# Tuning a minibinder against a bacterial acylphosphatase

The starting design is a helical minibinder of 84 residues, modelled against an acylphosphatase from Bacteroidota. All structures here are computed, so every effect on binding is a prediction rather than a measurement.

Target sequence: MRKSFNIIVAGKVQGVWFRSSTLRKASDLTIVGWVRNCENGNVEIHAEGEEMDLELFVEWCKVGPELARVDDITVSEAKEVRCDDFLIANKSIG

Starting binder: SEEKVKQIFVLAIMDILAKYYKAIAKIMKKLEKLSIKDLFKILVELVKKGIEIPELLKKIMKGFYEKNPELLKGIPFSEKDLEQ

Predicted starting complex, target first:
């Protein structure tokens, strides 16, 4: 069953290649969506995929890449927008 | 290890490219097929074009260059290239 999540990651999560690492992990799990750096220092992720793959993806987000320190995550259901791929988004993405 | 350094180079190039292009998984997969020498060459080209790179990446590039002089022979790179 496909689901869509919004994931907010807090901690030392910018400047540690979190976005690129998220792209790699999403690709491995056939997750589509996007990841961006927030102005408040958080990382925000929109993720769409099969429920079991999304559960693995969320567990990865709790750890992040080696250089990150993830202090907390917030996962909420999101509206599916049927993304075609997984993108690293800039601050100016809508 | 060399594999960790290669993975860092791929991640760093993707992060840099995201400033100018939409970064997608297809591009990352192509980068992952390159040799670590080719990835290092890409980073050197970005630095020479004046693209700012993080201090941590500078340290990793310097350390890799110092440890692998024969592998990287012929690449036009010096520590002065990183002083920007």

The binder's first helix lies across the target's Trp17 and the helix that follows it. Binder residues Ile8, Leu11, Ala12 and Asp15 surround that tryptophan, joined by Leu56 and Leu57 from the fourth helix. The loop after the first helix runs along the target's Asp85, Leu87 and Ile88, while Met28 in the second helix rests on target Ser20, Leu23 and Arg24. Salt bridges link binder Lys4, Asp15 and Glu32 to target Glu66, Arg19 and Arg24, respectively.

Each variant is built on, and compared with, the best design so far, called the reference. Changes are always to the binder.

1. Suppose L56Q were present. Would the design become a poorer binder? Prediction: yes, a poorer one. Leu56 in the fourth helix packs against the target's Trp17, whereas glutamine lies against target Leu67 instead. A polar amide is probably a poor replacement for hydrocarbon beside an aromatic ring. Leucine stays.

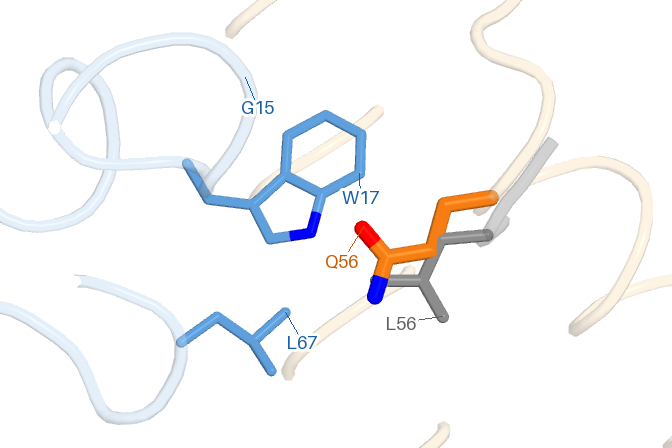
L56Q near target Gly15, Trp17 and Leu67, with the old side chain in gray, the new one in orange and the target's residues in blue. Here and below, any dashes link polar atoms that lie close in one sampled model; only those that persist from model to model count as bonds in the text.

2. Is the I24T variant predicted to bind the target more strongly? Prediction: yes, it appears to. In the binder's loop, Ile24 rests on target Asp85 and Leu87, while threonine hydrogen-bonds to Asp85. Next door, binder Ala25 gains contact with target Leu23 and a backbone-to-backbone hydrogen bond with target Phe86. A small polar side chain seems to suit the aspartate and let the chains settle together. I24T joins the reference.

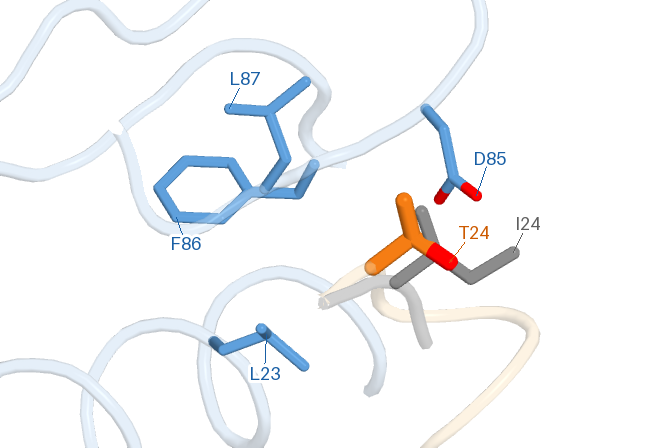
I24T beside target Leu23, Asp85, Phe86 and Leu87.

3. How does M28L affect the thermodynamic favourability of binding? Prediction: it goes down. Met28 in the second helix spans target Ser20, Leu23 and Arg24, but leucine reaches only the latter two. Despite some new contacts nearby, binder Asp15 loses its salt bridge to target Arg19, and binder Ala25 leaves target Leu23. Flexible, unbranched methionine may fit this surface better, and it stays.

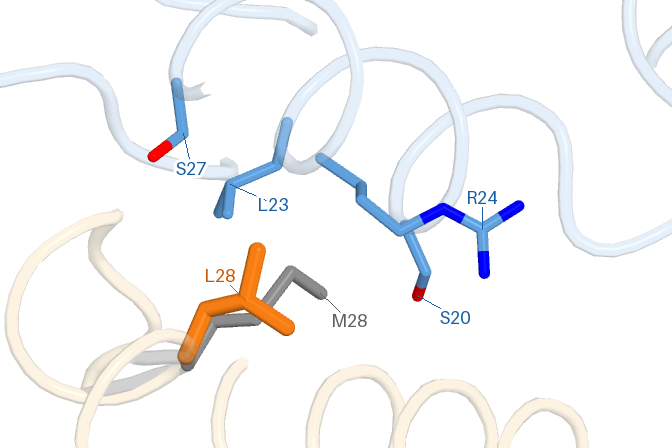
M28L with target Ser20, Leu23, Arg24 and Ser27.

4. Is the K4H variant a poorer binder than the reference? Prediction: no, a roughly equivalent one. Lys4, early in the first helix, forms a salt bridge with target Glu66, which the shorter, mostly neutral histidine only grazes. That ion pair apparently contributes little. With nothing gained, the reference keeps lysine.

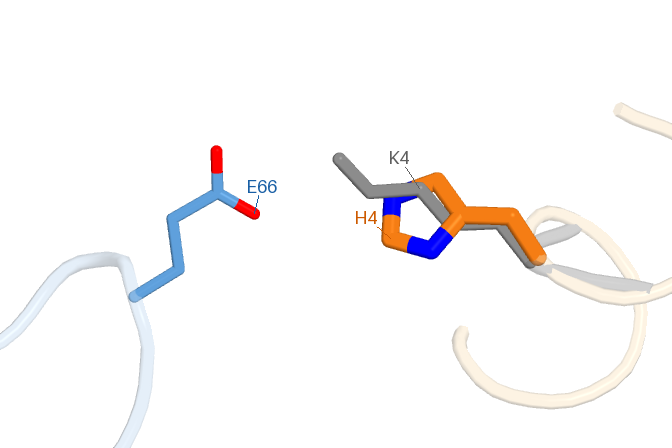
K4H opposite target Glu66.

5. What is the expected binding outcome of D15A/A25N? Prediction: likely severely impaired relative to the reference. Binder Asp15 had packed on target Trp17 and paired with Arg19, while binder Ala25 had touched target Leu23 and bonded to the backbone of Phe86. The variant has no reliable modelled placement, so its contacts cannot be read. Either the lost charge or the added bulk could be responsible, and both changes are dropped.

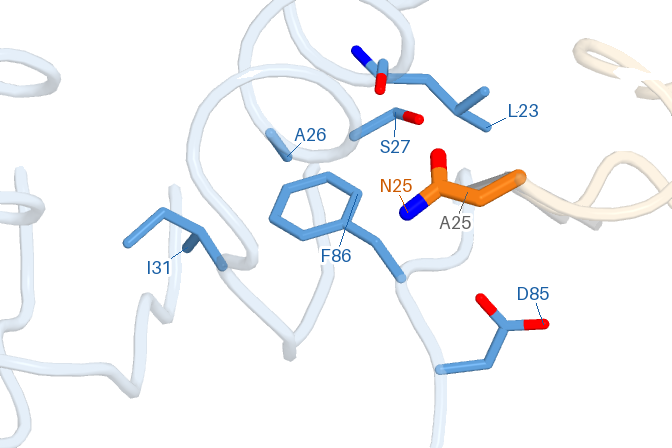
A25N, one of the two changes, among target Leu23, Ala26, Ser27, Ile31, Asp85 and Phe86.

6. If the binder carried A12G, would it bind less well? Prediction: yes, less well. The methyl group of Ala12 sits against the target's Trp17, and glycine leaves hardly any contact. Glycine also tends to destabilize helices, so both packing and the first helix may suffer. Alanine is retained.

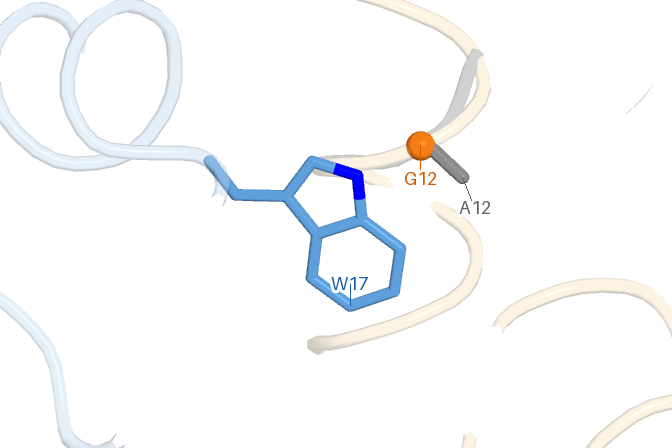
A12G next to target Trp17.

7. Does the D15M variant look like a stronger binder? Prediction: no, it appears weaker. Methionine packs against target Trp17, Arg19 and Ser20 but cannot reproduce aspartate's salt bridge to Arg19. Along the same helix, binder Lys4, Ile8 and Leu11 also lose interactions, although binder Ala25 gains a hydrogen bond to target Asp85. Extra packing seems not to repay the lost charge, so Asp15 remains.

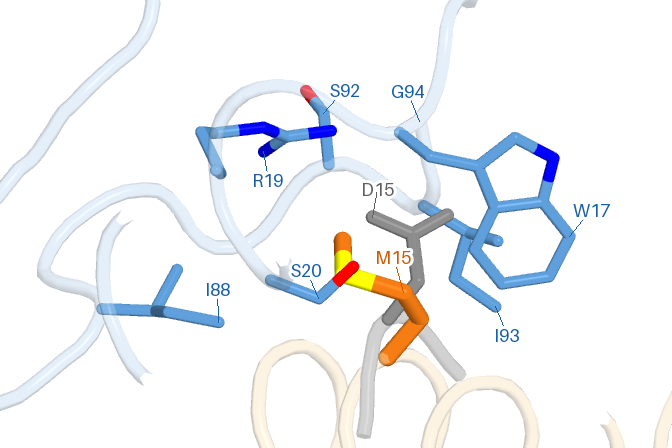
D15M with target Trp17, Arg19, Ser20, Ile88 and Ser92 through Gly94.

8. What does Q7E/A23G do to the favourability of binding? Prediction: it falls. Glu7 keeps glutamine's contact with target Arg24 and adds a salt bridge. In the loop, Gly23 keeps alanine's backbone hydrogen bond to target Ile88 but loses the packing against it. Other contacts shift too, with binder Ala25 releasing target Leu23 and Phe86. A floppier loop might outweigh the new ion pair, but the two effects cannot be separated. Neither change is kept.

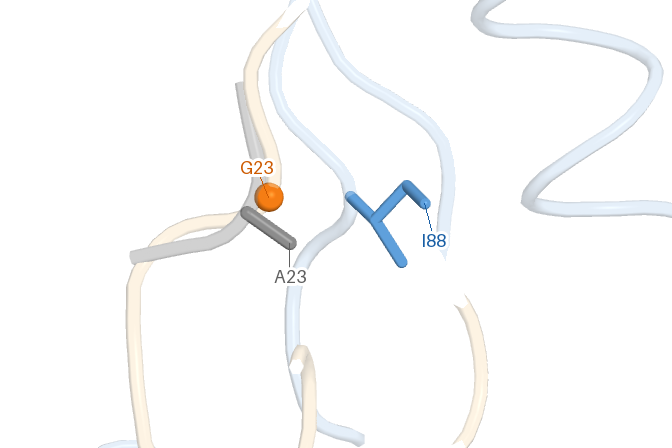
A23G, one of the two changes, beside target Ile88.

9. Does L56E make a poorer binder than the reference? Prediction: yes, a poorer binder. Glutamate gives up leucine's packing on target Trp17 and merely brushes target Leu67. Binder Ile8 also leaves Trp17, and binder Asp15 trades its salt bridge with target Arg19 for a hydrogen bond to Ser20. As with glutamine, a polar side chain seems ill suited here. Leu56 stays.

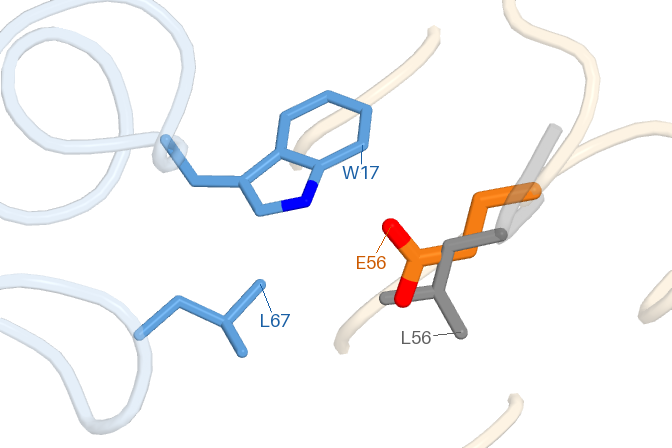
L56E near target Trp17 and Leu67.

10. How is K26R expected to compare in binding? Prediction: likely comparable to the reference. Lys26 in the second helix packs on target Asp85 and shares a hydrogen bond with it involving the backbone. Arginine keeps the packing and makes a salt bridge instead. One polar interaction apparently offsets the other, and lysine is retained.

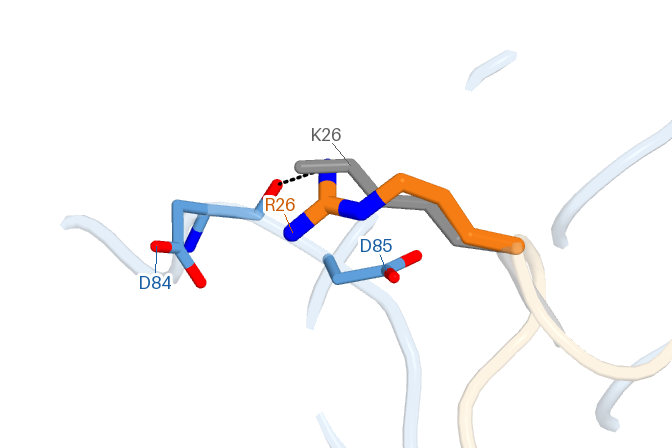
K26R beside target Asp84 and Asp85.

11. Suppose D15L/L56W were present. Would binding suffer? Prediction: yes, greatly. Both original residues pack on target Trp17, and Asp15 also pairs with target Arg19. With leucine and tryptophan in their places, the complex cannot be modelled with confidence. Lost charge and crowding are both plausible causes, and the pair is discarded.

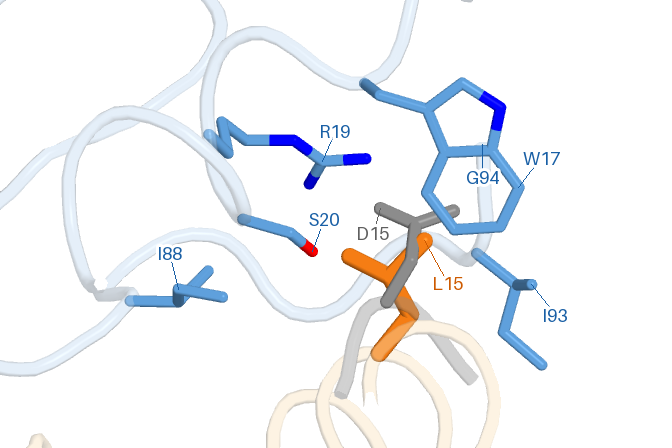
D15L, one of the two changes, with target Trp17, Arg19, Ser20, Ile88, Ile93 and Gly94.

12. Is the L57I variant predicted to bind more strongly? Prediction: no, more weakly. In the reference, Leu57 of the fourth helix only skims target Trp17, and isoleucine packs against it properly. However, binder Ile8 loses that ring, and the salt bridges from binder Lys4 and Asp15 disappear, with Asp15 bonding to target Ser20 instead. The local gain may come at the cost of shifting the first helix. Leucine stays.

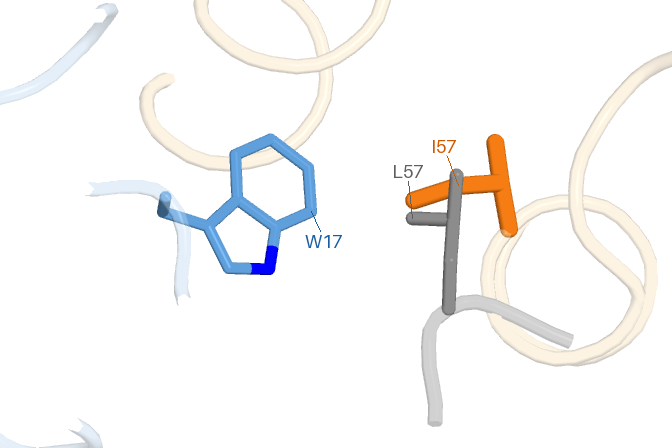
L57I against target Trp17.

13. How does the favourability of binding respond to D15N? Prediction: it drops sharply. Aspartate lies on target Trp17 and pairs with Arg19. Asparagine has nearly the same shape but no charge, and the variant finds no dependable docked position. This single change points to the carboxylate as important, though the contacts do not explain why methionine fares less badly. Asp15 is kept.

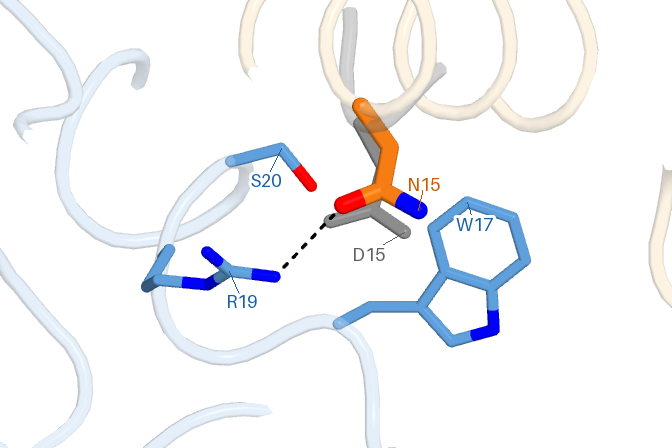
D15N with target Trp17, Arg19 and Ser20.

14. Is the A25Y variant a poorer binder than the reference? Prediction: yes, a far poorer one. At the start of the second helix, Ala25 tucks against target Leu23 and bonds to the backbone of Phe86. Tyrosine loses both interactions and lies on target Arg24 and Ser27 instead. The ring is probably too large for the spot where the backbones meet, so alanine remains.

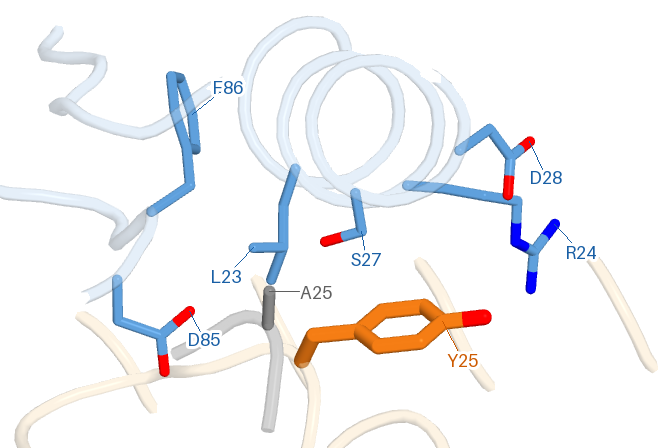
A25Y among target Leu23, Arg24, Ser27, Asp28, Asp85 and Phe86.

15. What binding outcome is expected for L11F/K29R? Prediction: likely improved relative to the reference. Leu11's steady contact in the reference is with target Ser20. Phenylalanine preserves the hydrogen bond there and spreads across target Trp17, Ser20, Ser21 and Arg24. In the second helix, Arg29 hydrogen-bonds to target Ser27, which lysine scarcely reaches. Binder Asp15 also gains a bond to target Ser20. Broader packing and the added polar contacts could each help, and both changes are carried forward.

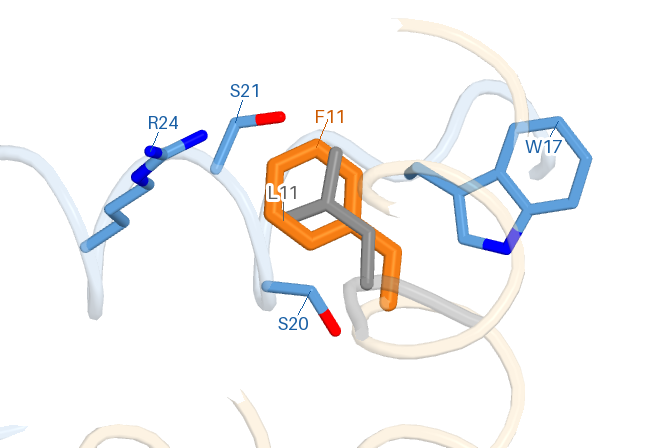
L11F, one of the two changes, over target Trp17, Ser20, Ser21 and Arg24.

16. With Q7W in place, would the design become a poorer binder? Prediction: no, a better one. Gln7 in the first helix now makes only glancing contact with target Arg24, whereas tryptophan packs against it. Aromatic rings pair well with arginine's flat, charged end, which may explain the gain even though binder Glu32 loses its salt bridge to Arg24 and binder Met28 leaves target Ser20. Q7W enters the reference.

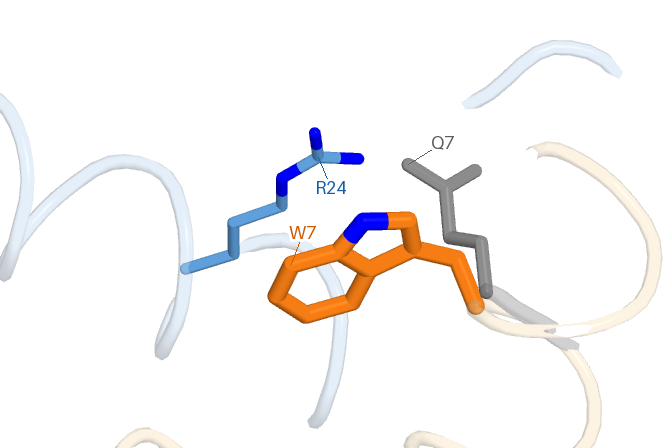
Q7W beside target Arg24.

17. Is Y21S/K22I predicted to strengthen binding? Prediction: no, it appears to weaken it. Neither loop residue touches the target consistently in the reference. Ser21 adds a hydrogen bond to target Asn90, while Ile22 still has no lasting contact. These contacts do not account for the decline, which may arise within the binder itself. Both changes are dropped.

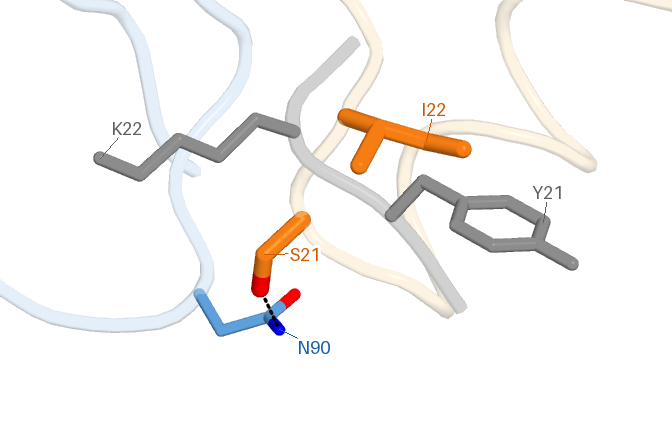
Y21S/K22I near target Asn90.

18. How is the thermodynamic favourability of binding affected by E3I/F11M? Prediction: it goes down steeply. Glu3 in the first helix barely reaches target Arg24, and isoleucine makes no persistent contact. Met11 holds on to target Trp17 and Ser20 but gives up phenylalanine's packing on Ser21 and Arg24, while binder Glu32 regains its salt bridge to Arg24. Losing the ring is a plausible cause, though E3I may contribute. The reference is unchanged.

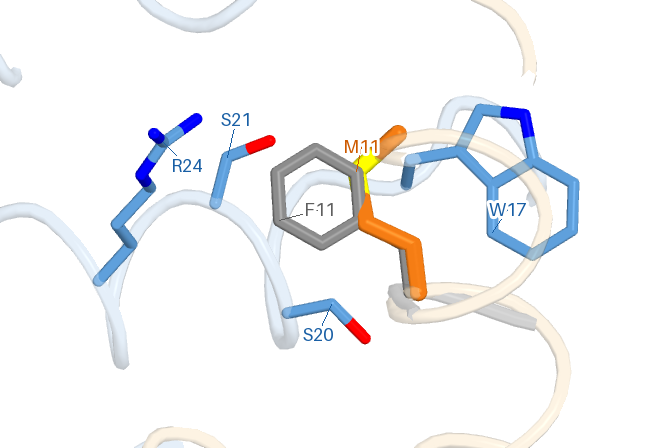
F11M, one of the two changes, with target Trp17, Ser20, Ser21 and Arg24.

The best design is variant 16, which carries Q7W/L11F/I24T/K29R. It is predicted to bind far better than the starting design, with a confidently modelled interface.

Final binder: SEEKVKWIFVFAIMDILAKYYKATAKIMRKLEKLSIKDLFKILVELVKKGIEIPELLKKIMKGFYEKNPELLKGIPFSEKDLEQ

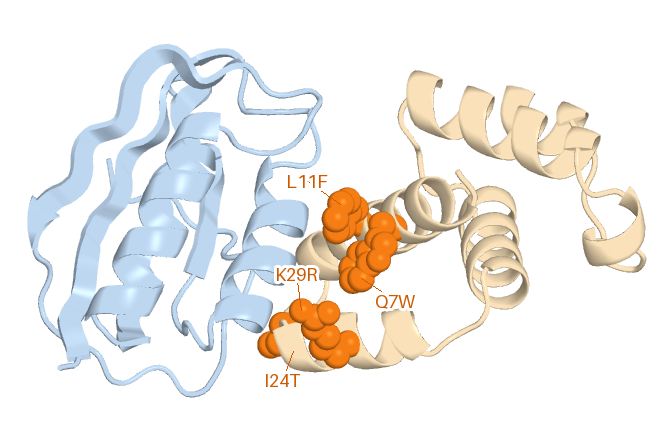
The whole final complex, with the target in pale blue, the binder in pale orange and the side chains that differ from the start as orange spheres.

For this target, the predictions favor a first helix that covers Trp17 and Arg24 while offering a negative charge to Arg19. On the binder, that means tryptophan at 7, alanine at 12 and aspartate at 15, along with phenylalanine at 11, although that residue is only tested alongside other changes. Methionine at 28 and leucines at 56 and 57 are preferred to the replacements tried.

Along the target's Asp85 to Ile88 stretch, the predictions favor small binder side chains and close backbone pairing: Ala23 against Ile88, Thr24 by Asp85 and Ala25 bonded to Phe86. Binder Arg29 adds a hydrogen bond to target Ser27, though its separate worth is unknown, and positions 4 and 26 tolerate the substitutions tried.

The modelled results argue against removing the charge at 15, adding bulk at 25, placing glycine at 12 or making 56 polar. They also suggest that a new salt bridge or hydrogen bond is no guarantee of progress, so each change is best judged by what happens across the whole interface.